The target is an ester cyclase.

Target sequence: MNRFIPGILAVVLGGSALAGTAAGSTTNVSPAVAAAAAAVPDAAVTTADAATRRQHERLTLDWVRLWNGDYRHVDRFIAPDFGMHAALLDGGDGSAVTGPSGLVGLIRQIRGPLPDLHFRVQVGPIIDGDRIVVRWIATGTYAGGFPGATAAVGTDISFEGTDIVRVDHAGRIVEYWLNADTLGLVTQLGVTGG

Starting nanobody, numbered sequentially along the chain: EVQLQASGGGLVQPGGSLRLSCAASGIKVDFATMSWYRQAPGKQREVVATIITGVPPTYQDSVEGRFTISRDMAKNTVYLQMNSLKPEDTAVYFCNARFLFLRGLNYWGQGTQVTVSS

In silico complex, binder last:
């Protein structure tokens, strides 16, 4: 689905909302009445929602830069009490991945065998309240060192996933849910169990 | 093929020191969760120390302050420096590599015996 831009007013103006305020038989609603109905709650709410959206869009850029190996300033947008949830089939947990340094450690673990790994957004950010959802694709070139991998150095790798993050009251990412196509990744690397 | 080669065990008197080494091949130790475990006679295997890139090492309460886990990435080796050894540290020590995102990727080295006796 396309990235949503706030365009509901443009569609509604062609439909009915302002013209259909149904203020009587005249086709021309008073500009003051129509402006009051259109401007007051929607404009004020849109300005506050726009500021929140801009903040969350900025966090999304910071999040993607982090996953692309830019660890500078991680403490500014990742909460000290950051925690994560991974969708591990064996019931494993992400409890060892805590705080900004734990997250950097995880990212370095993933990026190590794929030093040119590049994440880009396919869908989103989808922003609702304190939640941000991003569907991404990651591409890279295998450089060796992945446990059990039989793929040749130089093998192209591509896999996808979805991140859900929660933003705390200080405006930092505090909670992370990861689903990724790890089967696709290990299949491309030719991973055989130990 | 992943292989973990633990060494450095031996017989030592109480209060002494040993350094265990875990040489890895088929993985890079920086890309894995690396741990030392031990198993005393008649007991279950238990975690002693764990190191993850970017995270402070963690230790079993009974060894904290006495044992230090570390890595040498040039040698692709994990160490356990064991100081102030006690008879209750007597066990076979094992190196382990684990990966958080990959179910079933949990690799064990052969054990190395540590014996602390007067």
């Amino acid at each position: 689905m396309n990235r949503f831009i706030p365009g509901i007013l443009a569609v509604v103006l062609g439909g009915s909302a302002l013209a259909g305020t149904a203020a009587g038989s005249t086709t021309n609603v008073s500009p003051a009445v129509a402006a009051a109905a259109a401007a007051v709650p929607d404009a004020a709410v849109t300005t506050a929602d726009a500021a929140t959206r801009r903040q969350h869009e900025r966090l999304t850029l910071d999040w993607v830069r982090l996953w692309n190996g830019d660890y500078r300033h991680v403490d500014r947008f990742i909460a000290p009490d950051f925690g994560m949830h991974a969708a591990l089939l064996d019931g494993g947990d992400g409890s060892a991945v805590t705080g900004p340094s734990g997250l950097v450690g995880l990212i370095r673990q993933i990026r190590g065998p794929l030093p040119d790994l590049h994440f880009r957004v396919q869908v989103g950010p989808i922003i609702d309240g304190d939640r941000i959802v991003v569907r991404w694709i990651a591409t890279g070139t295998y450089a060796g060192g992945f446990p059990g991998a039989t793929a040749a150095v130089g093998t192209d790798i591509s896999f996808e996933g979805t991140d859900i993050v929660r933003v705390d009251h200080a405006g930092r990412i505090v909670e992370y849910w990861l689903n990724a196509d790890t089967l696709g990744l290990v299949t491309q690397l030719g991973v055989t169990g130990g | 093929e992943v292989q973990l080669q633990a060494s450095g065990g031996g017989l030592v008197q109480p209060g002494g020191s040993l350094r265990l080494s875990c040489a890895a091949s088929g993985i890079k130790v920086d890309f894995a969760t690396m741990s030392w475990y031990r198993q005393a006679p008649g007991k279950q295997r238990e975690v002693v120390a764990t190191i993850i890139t970017g995270v402070p090492p963690t230790y079993q309460d009974s060894v904290e302050g006495r044992f230090t886990i570390s890595r040498d990435m040039a040698k692709n080796t994990v160490y356990l420096q064991m100081n102030s050894l006690k008879p209750e540290d007597t066990a076979v020590y094992f190196c382990n590599a684990r990966f958080l995102f990959l179910r079933g990727l949990n690799y064990w080295g052969q054990g190395t015996q540590v014996t602390v006796s007067s």

All structures and outcomes here are computed rather than measured, so each verdict on binding reflects an assessment of a predicted interface.

## Variant 1: F99I/F101T

F99I/F101T replaces two CDR3 phenylalanines in the starting design, which has no reliable pose and thus no assignable contacts. The pair is computed to be unfavorable. The variant cannot be placed with confidence either, so contacts offer no explanation. The starting design remains the incumbent, the best so far.

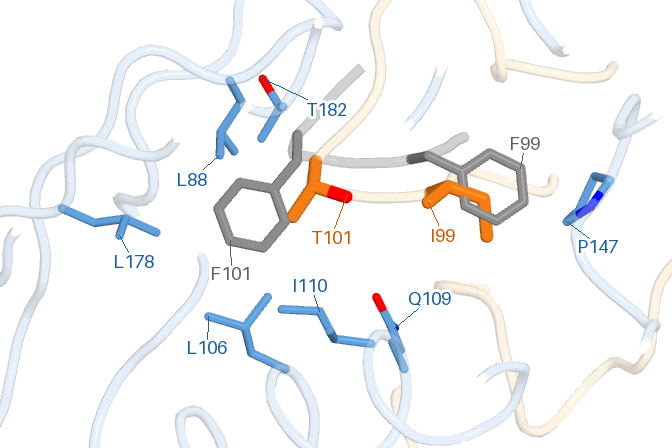
F99I/F101T is shown with target Leu88, Leu106, Gln109 and Pro147, with old side chains gray, new ones orange and target residues blue. In every panel, a dashed line is a polar contact in that particular model; a bond that most other predictions lack is treated as absent in the text.

## Variant 2: I52Q/R103P

I52Q/R103P changes Ile52 in CDR2 and Arg103 in CDR3, neither with known contacts. It is predicted to strengthen binding and becomes the incumbent.

A pose emerges in which Gln52 grazes target Gly105, Leu106 and Gln109, while Pro103 makes no consistent contact. Proline may help by restricting the loop's shape, but the two effects cannot be separated.

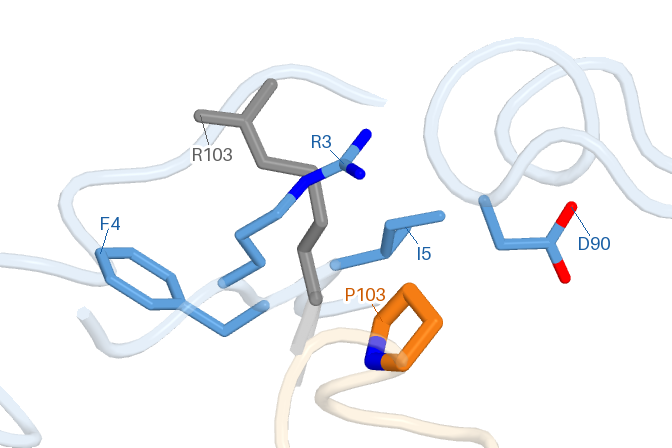
R103P is shown with target Arg3, Phe4, Ile5 and Asp90, with the earlier binder superimposed.

## Variant 3: L102F/G104A

In CDR3, Leu102 rests against target Phe146 and Thr182, while Gly104 has no stable partner. L102F/G104A is expected to help, and both substitutions are carried forward.

The pose shifts. Phe102 keeps the leucine's partners and reaches target Leu185 and Val186, while Ala104 meets target Asp90 and hydrogen-bonds to it through its backbone. Binder Gln52 gains a hydrogen bond to the target Gly105 backbone, and binder Phe101 reaches target Thr182, although binder Phe99 leaves target Phe146. Fuller coverage of a nonpolar patch and the new hydrogen bonds could both contribute.

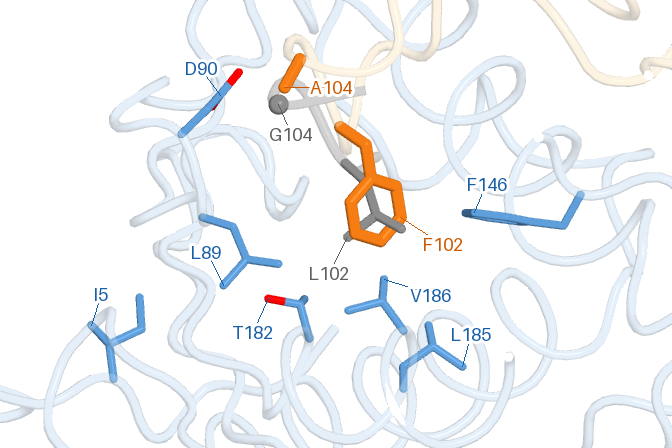
L102F/G104A is shown with target Asp90, Phe146, Thr182, Leu185 and Val186.

## Variant 4: F101L

F101L replaces a CDR3 ring that lies against target Leu106, Leu178 and Thr182. This single substitution is computed to be favorable and joins the incumbent.

Leu101 trades target Thr182 for Leu88, settling among leucines, while binder Ala104 loses its packing against target Asp90. A flexible aliphatic side chain probably fits this hydrophobic cluster better than a flat ring.

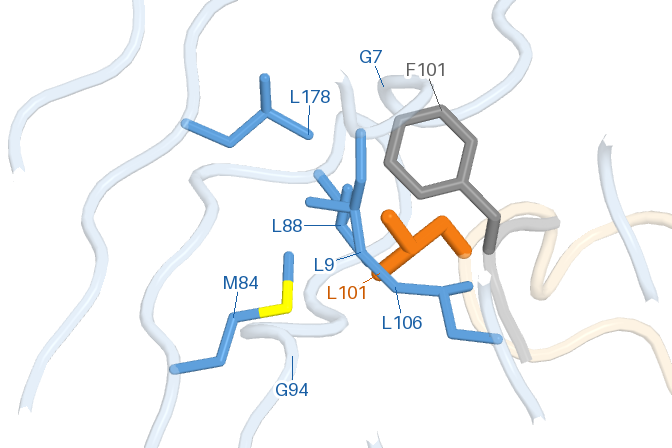
F101L is shown with target Met84, Leu88, Leu106 and Leu178.

## Variant 5: A32F/Q52I/F99H

Ala32 in CDR1 only brushes target Gln109, Gln52 packs and hydrogen-bonds at target Gly105, and Phe99 touches target Gln109 and Pro147. A32F/Q52I/F99H is predicted to strengthen binding, giving a new incumbent.

Phe32 now covers target Pro147, and His99 retains only target Gln109. Ile52 stays against target Gly105 without the hydrogen bond, which appears dispensable. Aromatic rings pack well against proline, so Phe32 is a plausible contributor, though it is not tested alone.

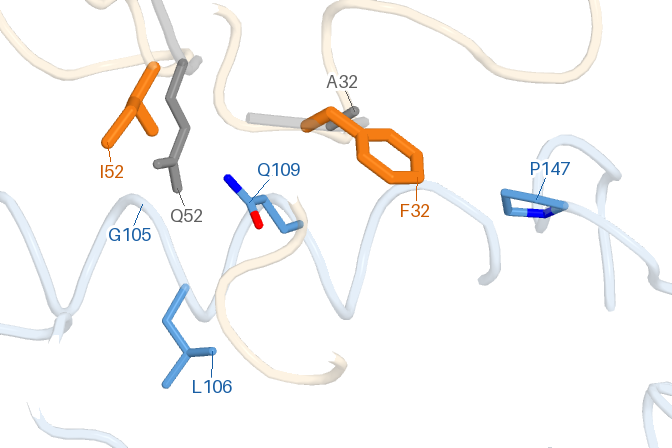
Q52I and A32F are shown with target Gly105, Leu106, Gln109 and Pro147.

## Variant 6: L100M/F102E

Leu100 in CDR3 contacts target Ala96, Val97, Gly105, Leu106 and Gln109, with a backbone hydrogen bond to the last. Phe102 covers target Phe146, Thr182 and Val186. L100M/F102E is expected to hurt greatly and is discarded.

No credible pose remains. Burying a charged glutamate in a largely nonpolar patch is probably costly, and methionine may also fit less well.

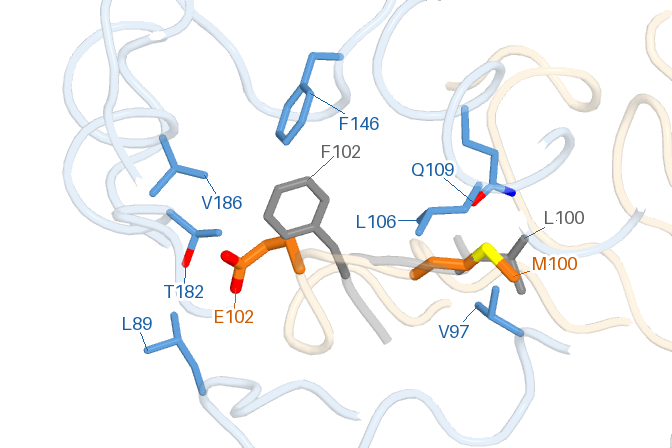
L100M/F102E is shown with target Val97, Leu106, Gln109, Phe146 and Val186.

## Variant 7: F32K/P103N/L105Y

F32K/P103N/L105Y alters Phe32, which sits on target Pro147; Pro103, beside target Leu88 and Asp90; and CDR3 Leu105, against target Phe146 and Pro147. Binding is predicted to weaken sharply, so the incumbent stands.

The variant has no dependable placement. Changing both hydrophobic partners of target Pro147 at once is a possible cause, but no substitution can be singled out.

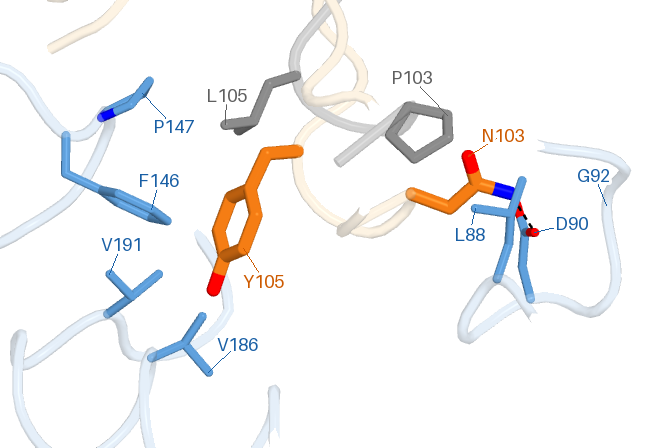
P103N and L105Y are shown with target Leu88, Asp90, Phe146 and Pro147.

## Variant 8: F32W/L101V

With Phe32 on target Pro147 and Leu101 among target Leu88, Leu106 and Ile110, F32W/L101V enlarges one side chain and shortens the other. The combination is computed to be highly unfavorable and is dropped.

The pose becomes uncertain. Valine may fall short of the hydrophobic cluster, or tryptophan may crowd its site.

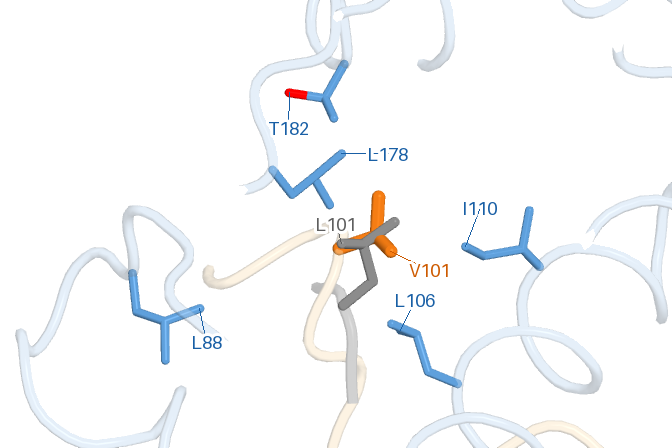
L101V is shown with target Leu88, Leu106, Ile110 and Leu178.

## Variant 9: V55A/F102Y

V55A/F102Y changes CDR2 Val55, which touches target Ser101, and Phe102, on target Phe146, Thr182 and Val186. It is expected to hurt substantially, leaving the incumbent in place.

Ala55 hardly reaches target Ser101, and Tyr102 keeps only target Thr182. The added hydroxyl may displace the ring from its nonpolar partners, with the smaller alanine possibly adding to the loss.

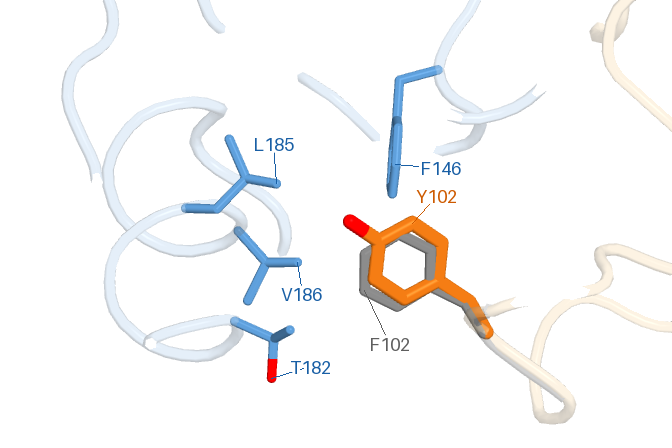
F102Y is shown with target Phe146, Thr182, Leu185 and Val186.

## Variant 10: F32Y/F102Y

F32Y/F102Y adds hydroxyls to the rings contacting target Pro147 and the Phe146 patch, respectively. The pair is predicted to weaken binding severely and is rejected.

No pose can be trusted. A second setback involving Tyr102 suggests that its site disfavors a polar tip, although Tyr32 may share responsibility.

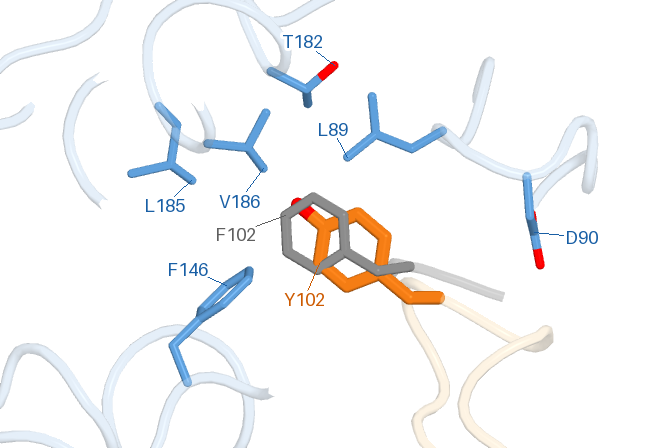
F102Y is shown with target Leu89, Asp90, Phe146, Thr182 and Val186.

## Variant 11: V55Y/R98Y

Val55 touches target Ser101, and CDR3 Arg98 skims target Gln109. V55Y/R98Y is computed to be roughly neutral, and the incumbent is retained.

Tyr55 spreads across target Pro100, Ser101 and Val104, and Tyr98 only grazes target Ala96 and Gln109. Binder Ile52 loses target Gly105. Gains and losses may cancel, or these peripheral contacts may matter little.

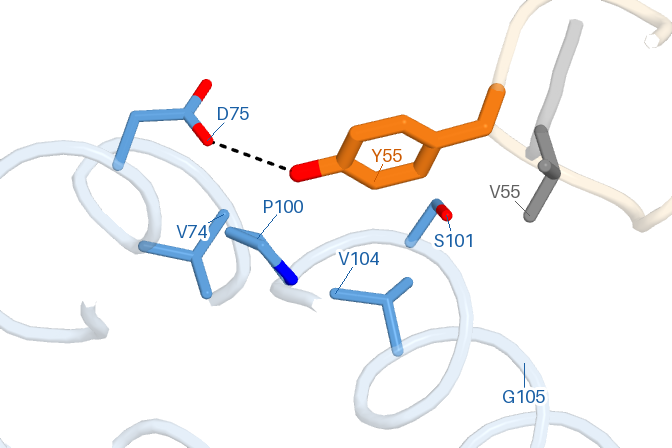
V55Y is shown with target Pro100, Ser101, Val104 and Gly105.

## Variant 12: T53S/H99F/A104S

CDR2 Thr53 leans on target Arg108, His99 touches target Gln109, and Ala104 packs against target Asp90, bonding to it through the backbone. T53S/H99F/A104S is expected to hurt badly and is set aside.

Phe99 adds target Phe146, but Ser53 only brushes target Gly105 and Arg108, and Ser104 loses the hydrogen bond. The losses at both serines probably outweigh any gain from the ring.

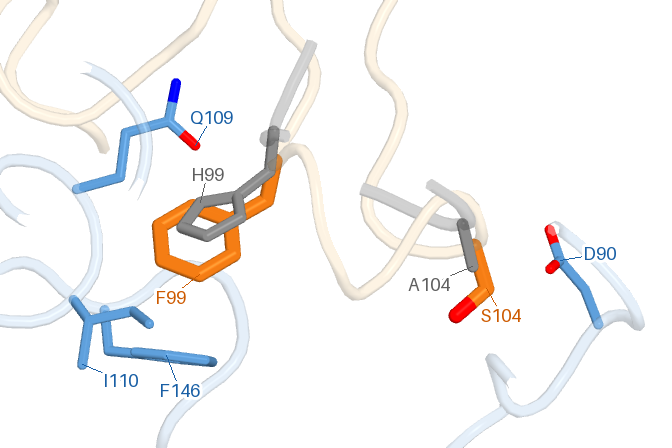
H99F and A104S are shown with target Asp90, Gln109, Ile110 and Phe146.

## Variant 13: P103N/A104G

P103N/A104G replaces Pro103, against target Leu88 and Asp90, and Ala104, which packs and hydrogen-bonds at the same aspartate. The pair is predicted to strengthen binding and enters the incumbent.

Asn103 lies along target Asp90, Gly91 and Gly92, hydrogen-bonding to Asp90 through its own backbone and also to the backbone of Gly91. Gly104 preserves the existing backbone bond. Binder Phe102 gains target Leu88, while binder Leu101 loses target Ile110. Unlike proline, asparagine has a backbone NH to donate, and glycine may ease the required turn. This also suggests that Asn103 was not the main problem in variant 7.

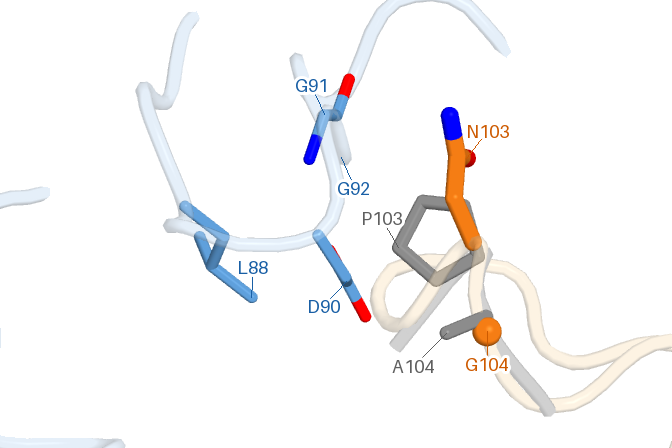
P103N/A104G is shown with target Leu88, Asp90, Gly91 and Gly92.

## Variant 14: F32Y

F32Y adds a hydroxyl to the ring resting on target Pro147. The substitution is computed to be unfavorable, so Phe32 stays.

Tyr32 still contacts that proline, but binder Phe31 loses target Gly145 and binder Phe102 loses target Phe146. The hydroxyl seems to disturb how neighboring residues sit against this target loop.

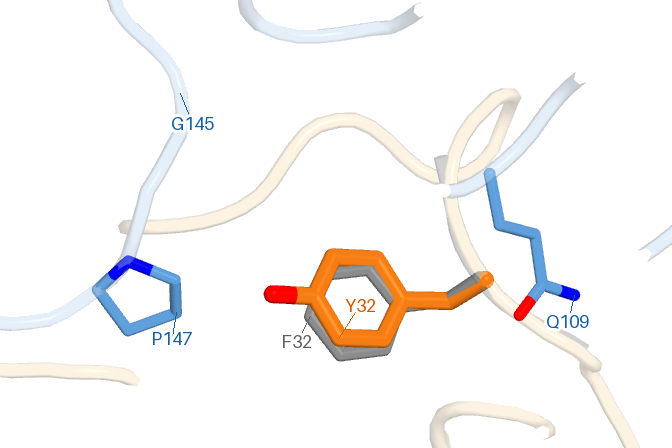
F32Y is shown with target Gln109, Gly145 and Pro147.

## Variant 15: T53P/L100I/F102M

Thr53 contacts target Arg108; Leu100 contacts target Ala96, Gly105, Leu106 and Gln109; and Phe102 contacts target Leu88, Phe146 and Thr182. T53P/L100I/F102M is expected to hurt considerably and is not kept.

A reliable pose is lacking. Isoleucine and methionine are both hydrophobic, so shape may matter at these sites, but proline could instead be distorting CDR2.

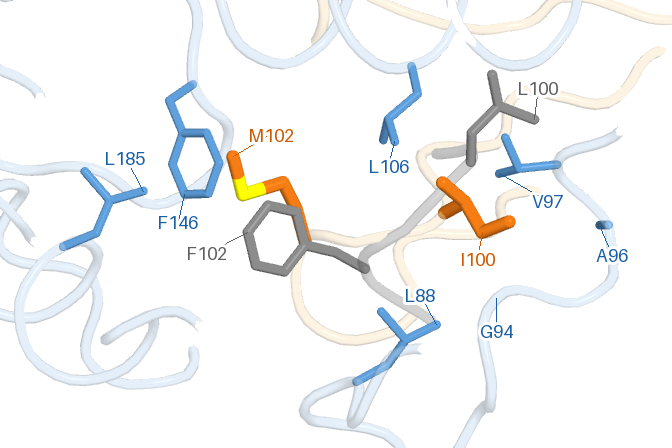
L100I and F102M are shown with target Leu88, Ala96, Leu106 and Phe146.

## Variant 16: H99F/F102L

H99F/F102L restores the starting residues in place of His99, on target Gln109, and Phe102, on target Leu88, Phe146 and Thr182. Binding is predicted to weaken markedly, and the incumbent holds.

The variant cannot be placed confidently. Both restored residues occurred in earlier incumbents with defined poses, so their cost probably depends on the surrounding substitutions.

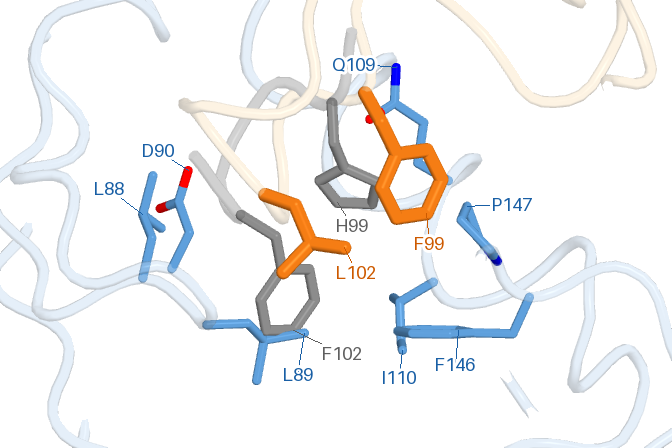
H99F/F102L is shown with target Leu88, Gln109, Phe146 and Pro147.

## What the target favors

The best design overall is variant 13, which differs from the start by A32F/F99H/F101L/L102F/R103N. Its interface is confidently modelled, and it is predicted to bind far better than the starting nanobody.

Its sequence is: EVQLQASGGGLVQPGGSLRLSCAASGIKVDFFTMSWYRQAPGKQREVVATIITGVPPTYQDSVEGRFTISRDMAKNTVYLQMNSLKPEDTAVYFCNARHLLFNGLNYWGQGTQVTVSS

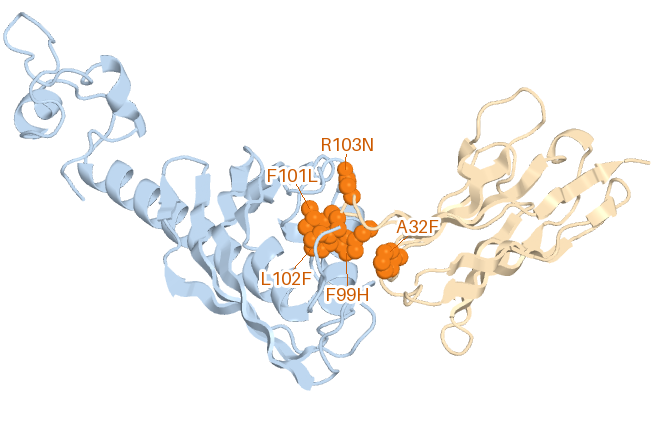
The final complex is shown with the target pale blue, the binder pale orange and side chains that differ from the start as orange spheres.

The predictions favor a hydrophobic CDR3 core. Binder Leu100 lies along the target helix at Gly105, Leu106 and Gln109, Leu101 fits among target Leu88, Leu106 and Leu178, and Phe102 spans target Leu88, Phe146 and Thr182. Leucine over phenylalanine at 101 is isolated by a single substitution, whereas the preferences at 100 and 102 rest on combinations.

Around this core, the models favor polar partners for polar sites: binder Asn103 and Gly104 at the target Asp90 loop, and binder His99 and hydrogen-bonding Thr33 at target Gln109. Target Pro147 takes nonpolar packing from binder Ile27, Phe32, Leu105 and Tyr107. In CDR2, Thr53 rests on target Arg108, and position 55 appears to tolerate extra bulk.

The predictions argue most directly against tyrosine at binder position 32. With less certainty, they discourage lysine or tryptophan there, shortening Leu101, replacing Leu100 or Phe102, and changes that break the backbone hydrogen bonds to target Asp90.